Researcher: How can a binder cover exposed hydrophobic side chains on a helical surface while satisfying the charged groups among them? That is the problem posed by this tetratrico peptide repeat group 5 domain-containing protein from a marine sediment metagenome.

The target is: MPNLTEQKRKANELRKAGNCKEALLLYRNLWKETGDKFDGAGFLHCLRKLELFDEAIVLADELIVKYPNFQNAFFVLIDSNYS

The starting nanobody is: QVQLQESGGGLVQAGGSLRLSCAASGYTYSIRFMGWYRQAPGKEREFVAAINRGGRAYYADSVKGRFTISRDNAKNTVYLQMNSLKPEDTAVYYCAAIEYGYSVKFYWGQGTQVTVSS

Structure prediction before any mutation:
């Protein structure tokens, strides 16, 4: 089974290369398995890039309530949905 | 500006129950969530439960099945029913209101002490 560290490295590489479709599949699993705020941020970035806004809003809400000290990293998505 | 008024804390024996209340007043139009966070001595404030305007609730894993958050929209009030309390639940419980606007803004209550004795 692929370990989570390798999945995170690959997801980050794919995201940085602009391949958010493939990165999304990895980030979805990473978020489910780890609950880590940086995996959630990568997941949210990919959802926004692919214009999957309904799912992005649900994820953003979860990240904001679970990680209140981290919310500034996500305000751009929330701003876009209010503008 | 949102003001939060908490009530319902206290001392209870393990296995017991408490119900916390938090009433919001002021400009509440943009409040997306209301919820509860807690802070034990020497620890960071941690998420407990939150509920949105539509009634969708979110819980920390440590309280699922024991705590229930609910909302009275007419009173702009949220409740936290805490059952099967454990000594590990001892903390100051803070009500929070979360506003979506230009940015995400948290409004905090003053906190109410919950102490669970063995």
């Amino acid at each position: 089974m692929p370990n989570l560290t390798e999945q995170k490295r690959k997801a980050n590489e794919l995201r940085k290369a602009g391949n958010c479709k493939e990165a999304l599949l990895l980030y979805r699993n990473l978020w489910k398995e780890t609950g880590d705020k940086f995996d959630g941020a990568g997941f949210l970035h990919c959802l926004r890039k692919l214009e999957l806004f309904d799912e992005a809003i649900v994820l953003a809400d979860e990240l904001i309530v679970k990680y209140p000290n981290f919310q500034n990293a996500f305000f751009v998505l929330i701003d876009s949905n209010y503008s | 500006q949102v003001q939060l008024q908490e009530s319902g804390g206290g001392l209870v024996q393990a296995g017991g129950s408490l119900r916390l209340s938090c009433a919001a007043s002021g400009y509440t139009y943009s409040i997306r969530f209301m919820g509860w966070y807690r802070q034990a001595p020497g620890k960071e404030r941690e998420f407990v439960a939150a509920i949105n305007r539509g009634g969708r609730a979110y819980y920390a894993d440590s309280v699922k099945g024991r705590f229930t958050i609910s909302r009275d929209n007419a009173k702009n009030t949220v409740y936290l029913q805490m059952n099967s309390l454990k000594p590990e639940d001892t903390a100051v419980y803070y009500c929070a209101a979360i506003e979506y606007g230009y940015s995400v803004k948290f409004y905090w209550g003053q906190g109410t002490q919950v102490t669970v004795s063995s």

Modeller: All structures and binding outcomes here come from evaluating computed models, not from measurement. Numbering is sequential along each chain, with no antibody scheme. Initially, binder R32 and Y100 make polar contacts with target D61, while binder F33, F47 and A50 surround target V65.

Researcher: Binder Y58 in CDR2 grazes target D61 and V65, and binder S103 in CDR3 grazes target F75. Is Y58F with S103G predicted to be an improvement?

Modeller: Yes, a large one, and both are kept. F58 rests against target D61, E62 and V65, while G103 stays marginal. Binder R56 gains target V58, and binder F106 loses target I64. Removing the hydroxyl may let the ring settle closer, though this variant cannot separate the two substitutions.

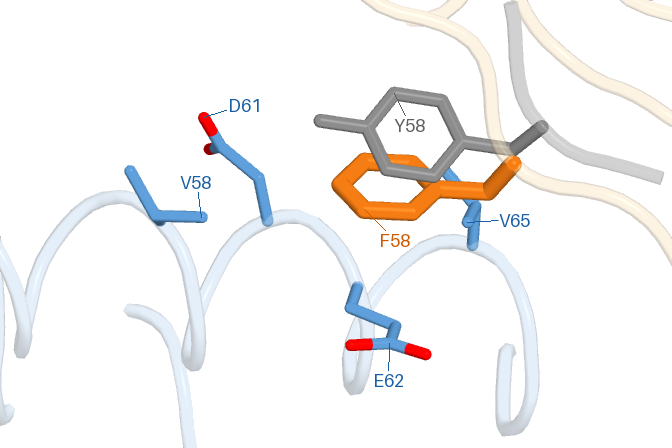
Y58F beside target V58, D61, E62 and V65, with the old side chain gray, the new one orange and target residues blue. Dashes in these pictures mark polar contacts in a single prediction; the description keeps to bonds found in a majority of the models.

Researcher: Binder F106 in CDR3 lies against target P68 and Q71. Does F106W disrupt association?

Modeller: Yes, predicted association suffers greatly, so F106 stays. No reliable pose emerges; perhaps the larger ring fits this version of the interface poorly.

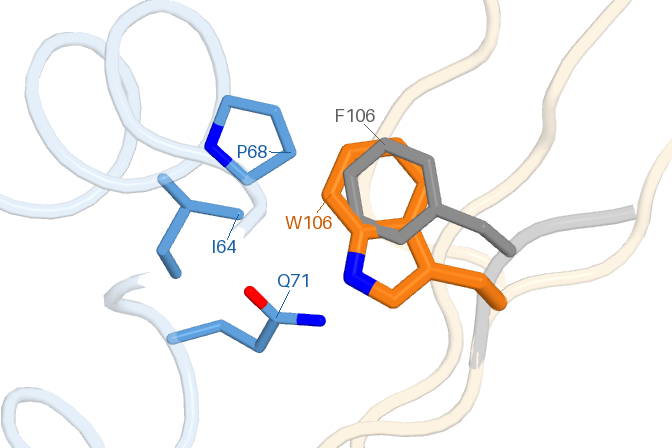
F106W beside target I64, P68 and Q71.

Researcher: Binder F33 in CDR1 covers target D61 and V65. Would F33D strengthen the grip?

Modeller: No, the modelled grip is far weaker, and F33 remains. The binder's placement is uncertain, but aspartate plausibly repels target D61 and leaves V65 less covered.

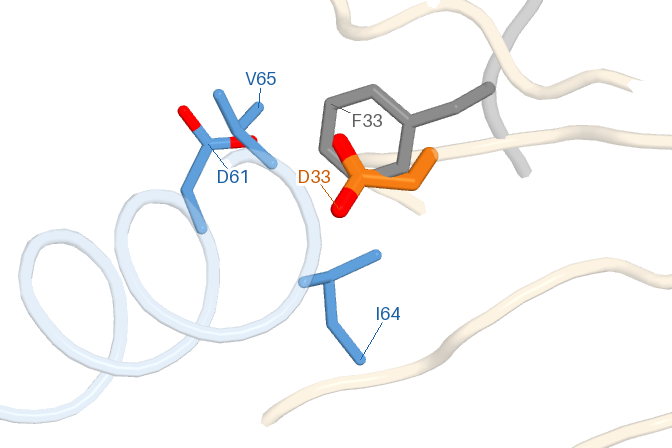
F33D beside target D61, I64 and V65.

Researcher: Binder I98 in CDR3 only brushes target V65. What consequence does I98L have?

Modeller: Predicted binding becomes much weaker, without a dependable pose, so I98 stays. So slight a contact does not explain this; isoleucine's branching may support the loop.

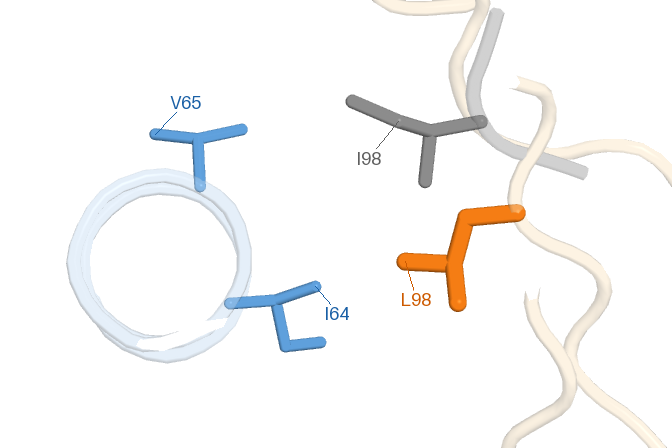
I98L beside target I64 and V65.

Researcher: Back at binder F33, over target D61 and V65, what happens with F33L?

Modeller: Predicted binding improves greatly, making this the best design so far. L33 keeps both contacts, and binder N52 gains a hydrogen bond to target D61. Binder F58 trades target V65 for V58, and binder F106 regains target I64. A smaller hydrophobic residue probably lets its neighbours settle.

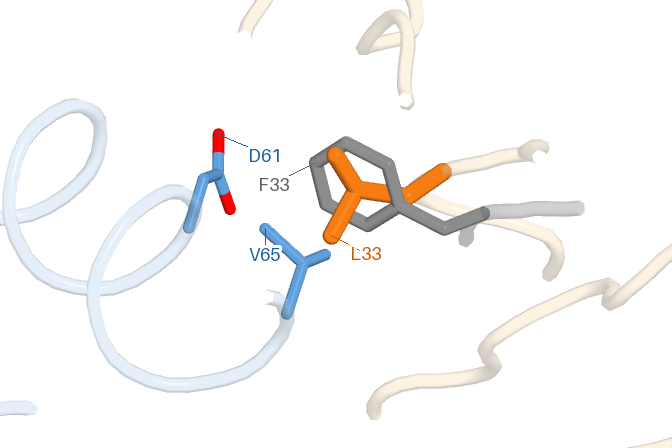
F33L beside target D61 and V65.

Researcher: Binder Y102 in CDR3 skims target F75. Is Y102M expected to improve on the best design so far?

Modeller: No, they are roughly equal, and Y102 stays. Methionine also just skims target F75, suggesting that neither side chain contributes much.

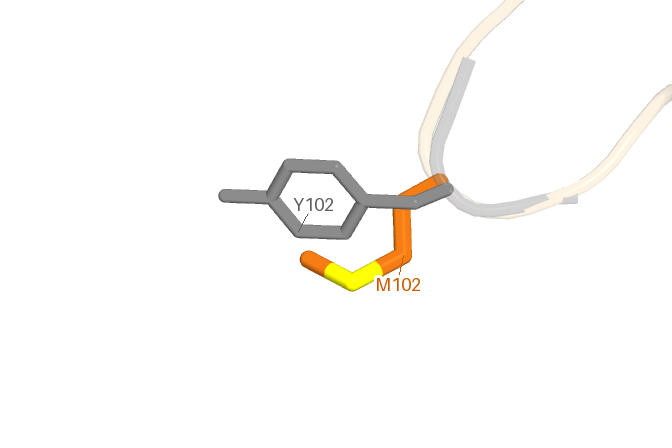
Y102M, with no target residue close enough to draw.

Researcher: Binder G103 hardly reaches target F75. Does G103Q disrupt association?

Modeller: Yes, predicted association weakens, so glycine remains. Glutamine finds no steady partner, binder Y100 loses target F75, and binder F106 loses target Q71. The loop may need glycine's flexibility to position them.

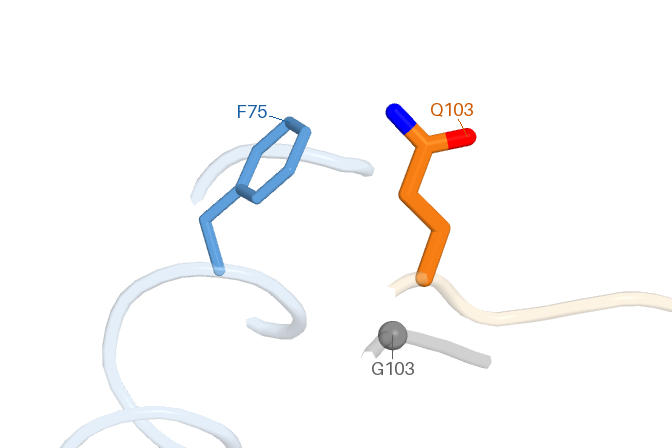
G103Q beside target F75.

Researcher: Binder F58 meets target V58, D61 and E62. Would the reversal F58Y strengthen the grip?

Modeller: No, the predicted grip weakens sharply, and F58 stays. Tyrosine hydrogen-bonds to target D61 but leaves V58. Binder R32, L33 and F47 also lose packing against target D61, V65 and K66, respectively. Accommodating the hydroxyl apparently costs more than its bond returns, which supports a role for Y58F in the earlier gain.

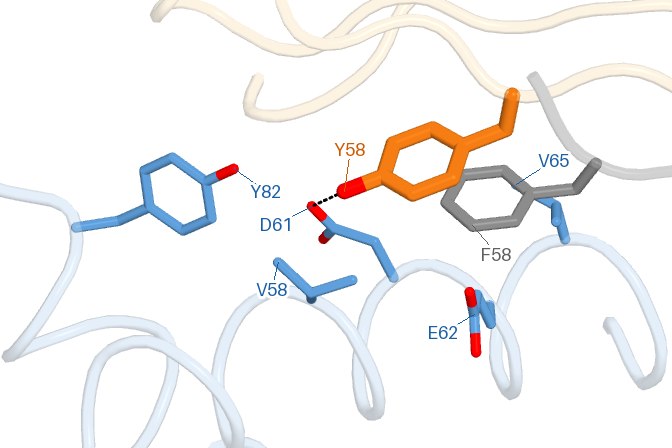
F58Y beside target V58, D61, E62, V65 and Y82.

Researcher: In CDR3, binder Y100 hydrogen-bonds to target D61 and touches I64 and F75, while binder F106 contacts target I64, P68 and Q71. What follows from Y100K with F106P?

Modeller: Computed binding becomes far weaker, and neither is kept. There is no trustworthy pose. Losing two aromatic rings probably strips away packing, and proline may distort the backbone, but their shares are unknown.

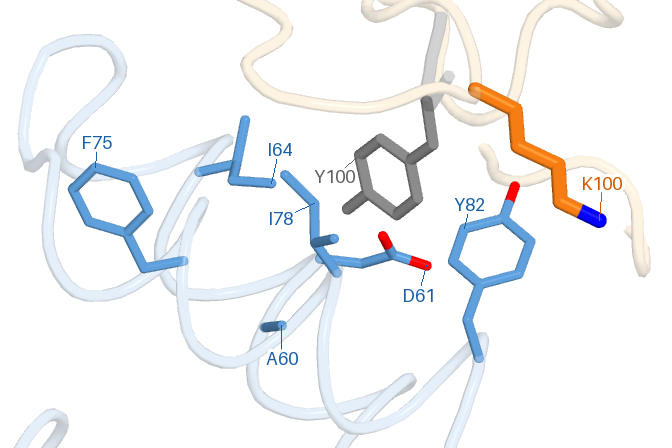
Y100K beside target residues including D61, I64, F75 and I78.

Researcher: Binder L33 covers target D61 and V65, and binder G103 grazes target F75. What happens with L33K and G103R together?

Modeller: Predicted binding deteriorates badly, and both are dropped. No pose is convincing. Although lysine could pair with target D61, it may bury charge against V65, or arginine may disturb the loop.

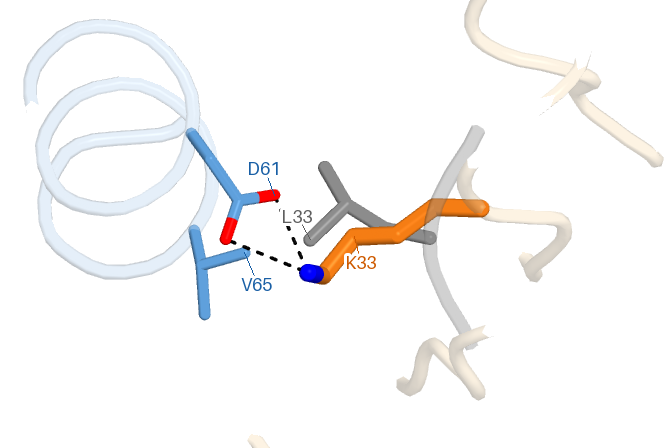
L33K beside target D61 and V65.

Researcher: Binder F58 still lies across target V58, D61 and E62. Is F58H a predicted improvement?

Modeller: No, a large step backward, so F58 remains. With no settled pose, I can only infer that histidine is too small or polar for this patch.

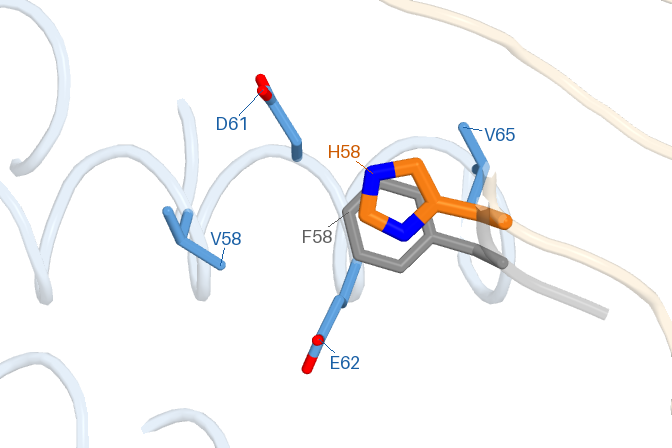
F58H beside target V58, D61, E62 and V65.

Researcher: Binder F106 rests on target I64, P68 and Q71. Does F106K disrupt association?

Modeller: Yes, severely in the prediction, and it is discarded. Its placement is unresolved, but a flexible, charged chain probably replaces a ring poorly against isoleucine and proline.

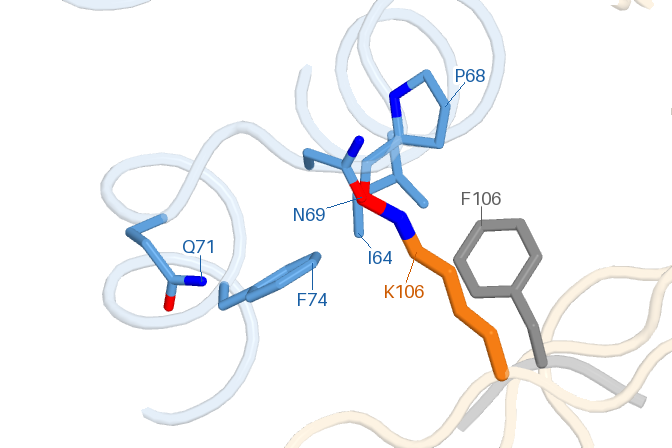
F106K beside target residues including I64, P68 and Q71.

Researcher: With binder F106 on those same target residues, and binder L33 now present, would F106W strengthen the grip?

Modeller: Yes, predicted binding strengthens, and W106 is carried forward. It leaves target I64, keeps P68 and hydrogen-bonds to Q71, while binder F58 regains target V65. Only F33L distinguishes this from the earlier tryptophan variant, so leucine may let the binder sit in a way that accommodates the indole.

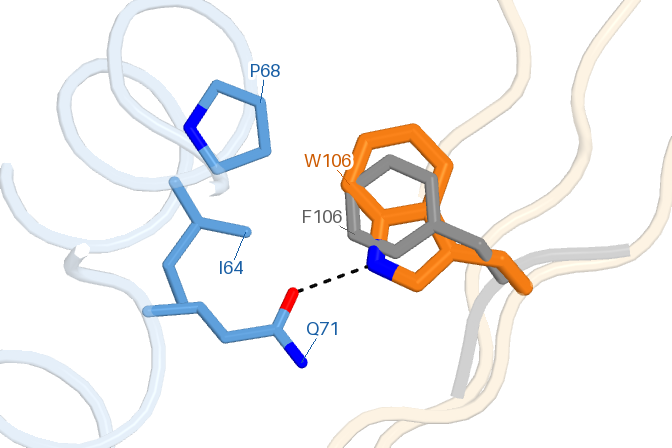
F106W beside target I64, P68 and Q71.

Researcher: Binder G103 remains at the fringe of target F75. What consequence does G103W have?

Modeller: Modelled binding becomes weaker, so G103 stays. Tryptophan still only brushes target F75, although binder W106 adds packing on target Q71. The contacts do not explain the loss; glycine's backbone freedom may again matter.

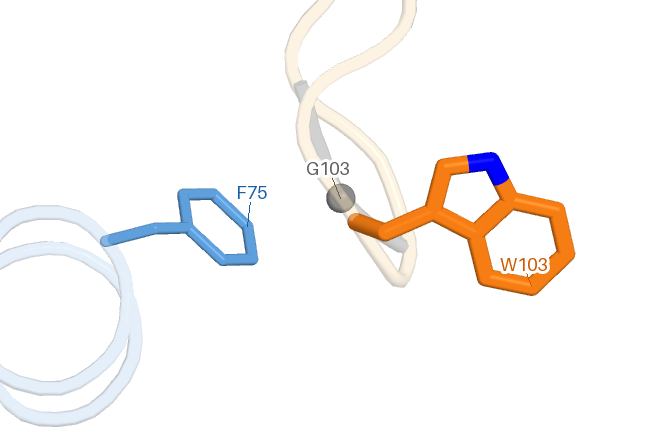
G103W beside target F75.

Researcher: Binder F58 spans target V58, D61, E62 and V65. Binder Y100 contacts target I57, I64, F75 and I78 and hydrogen-bonds to D61. What happens with F58L plus Y100F?

Modeller: Predicted binding deteriorates greatly, and neither is adopted. The pose shifts: L58 keeps only target D61 and E62, while F100 moves to target F74 and L77. Despite some new contacts elsewhere, binder R32, L33 and F47 lose packing on target D61, V65 and K66. Losing the ring at 58, the hydroxyl at 100, or both may let the binder slide.

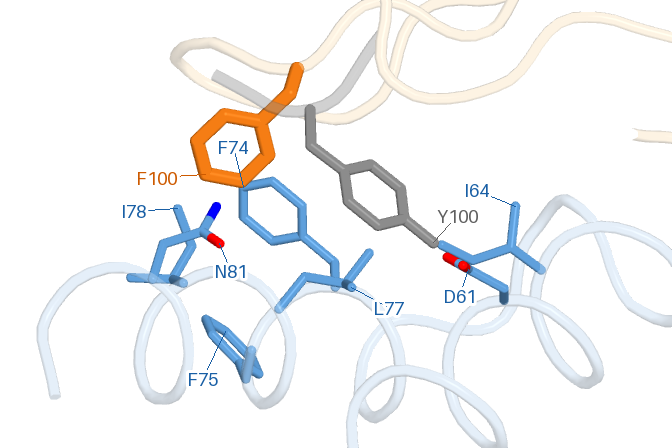
Y100F beside target residues including D61, I64, F74 and L77.

Researcher: Binder A50 in CDR2 sits against target V65, which binder I98 brushes. Is A50L with I98L predicted to be an improvement?

Modeller: No, it is far worse, and both are dropped. No credible pose appears. L50 might crowd target V65, but I98L alone is harmful in an earlier background, so A50L cannot be judged separately.

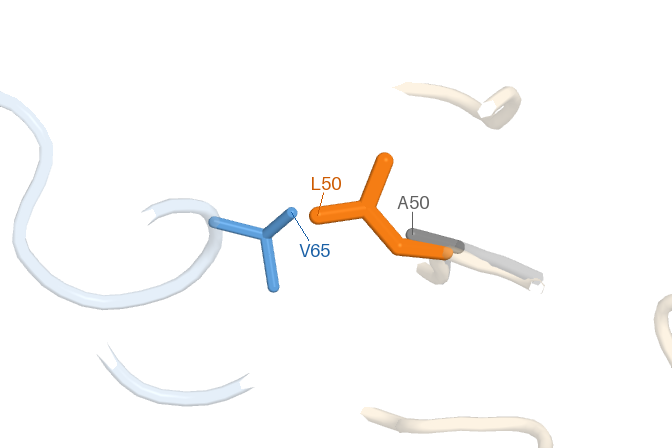
A50L beside target V65, with the variant laid onto the earlier design's pose.

Researcher: Which design is best overall?

Modeller: The one carrying F33L, Y58F, S103G and F106W. Its interface is confidently modelled, and its predicted binding is far better than the starting design's.

Its sequence is: QVQLQESGGGLVQAGGSLRLSCAASGYTYSIRLMGWYRQAPGKEREFVAAINRGGRAFYADSVKGRFTISRDNAKNTVYLQMNSLKPEDTAVYYCAAIEYGYGVKWYWGQGTQVTVSS

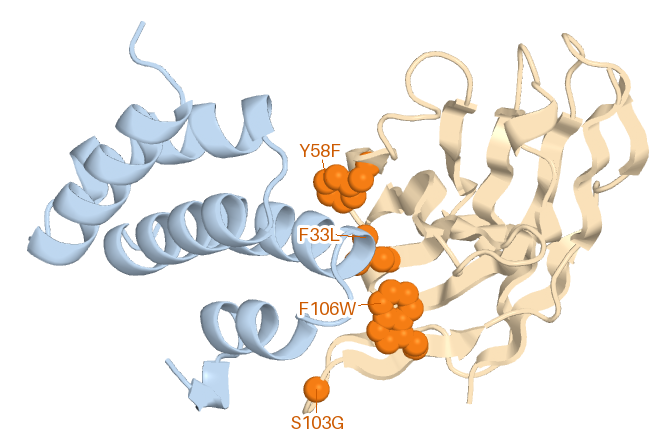
The final complex, with the target pale blue, the binder pale orange and side chains that differ from the start as orange spheres.

Researcher: What does this target want from a binder?

Modeller: The predictions favor polar partners for target D61, supplied by binder R32, N52 and Y100, amid closely fitted hydrophobic packing. Around target V65, they favor leucine at binder position 33 and phenylalanine at 58, alongside F47 and A50, with binder Y37 hydrogen-bonding to the target backbone. Binder Y100 and V104 cover target I64 and F75. An aromatic residue at binder position 106 suits target P68 and Q71, with tryptophan preferred once binder L33 is present.

They also favor keeping binder I98 and G103 despite their scant contacts, while position 102 tolerates methionine. They argue against charge at binder positions 33 and 106, polar rings at 58, and bulky side chains at 103.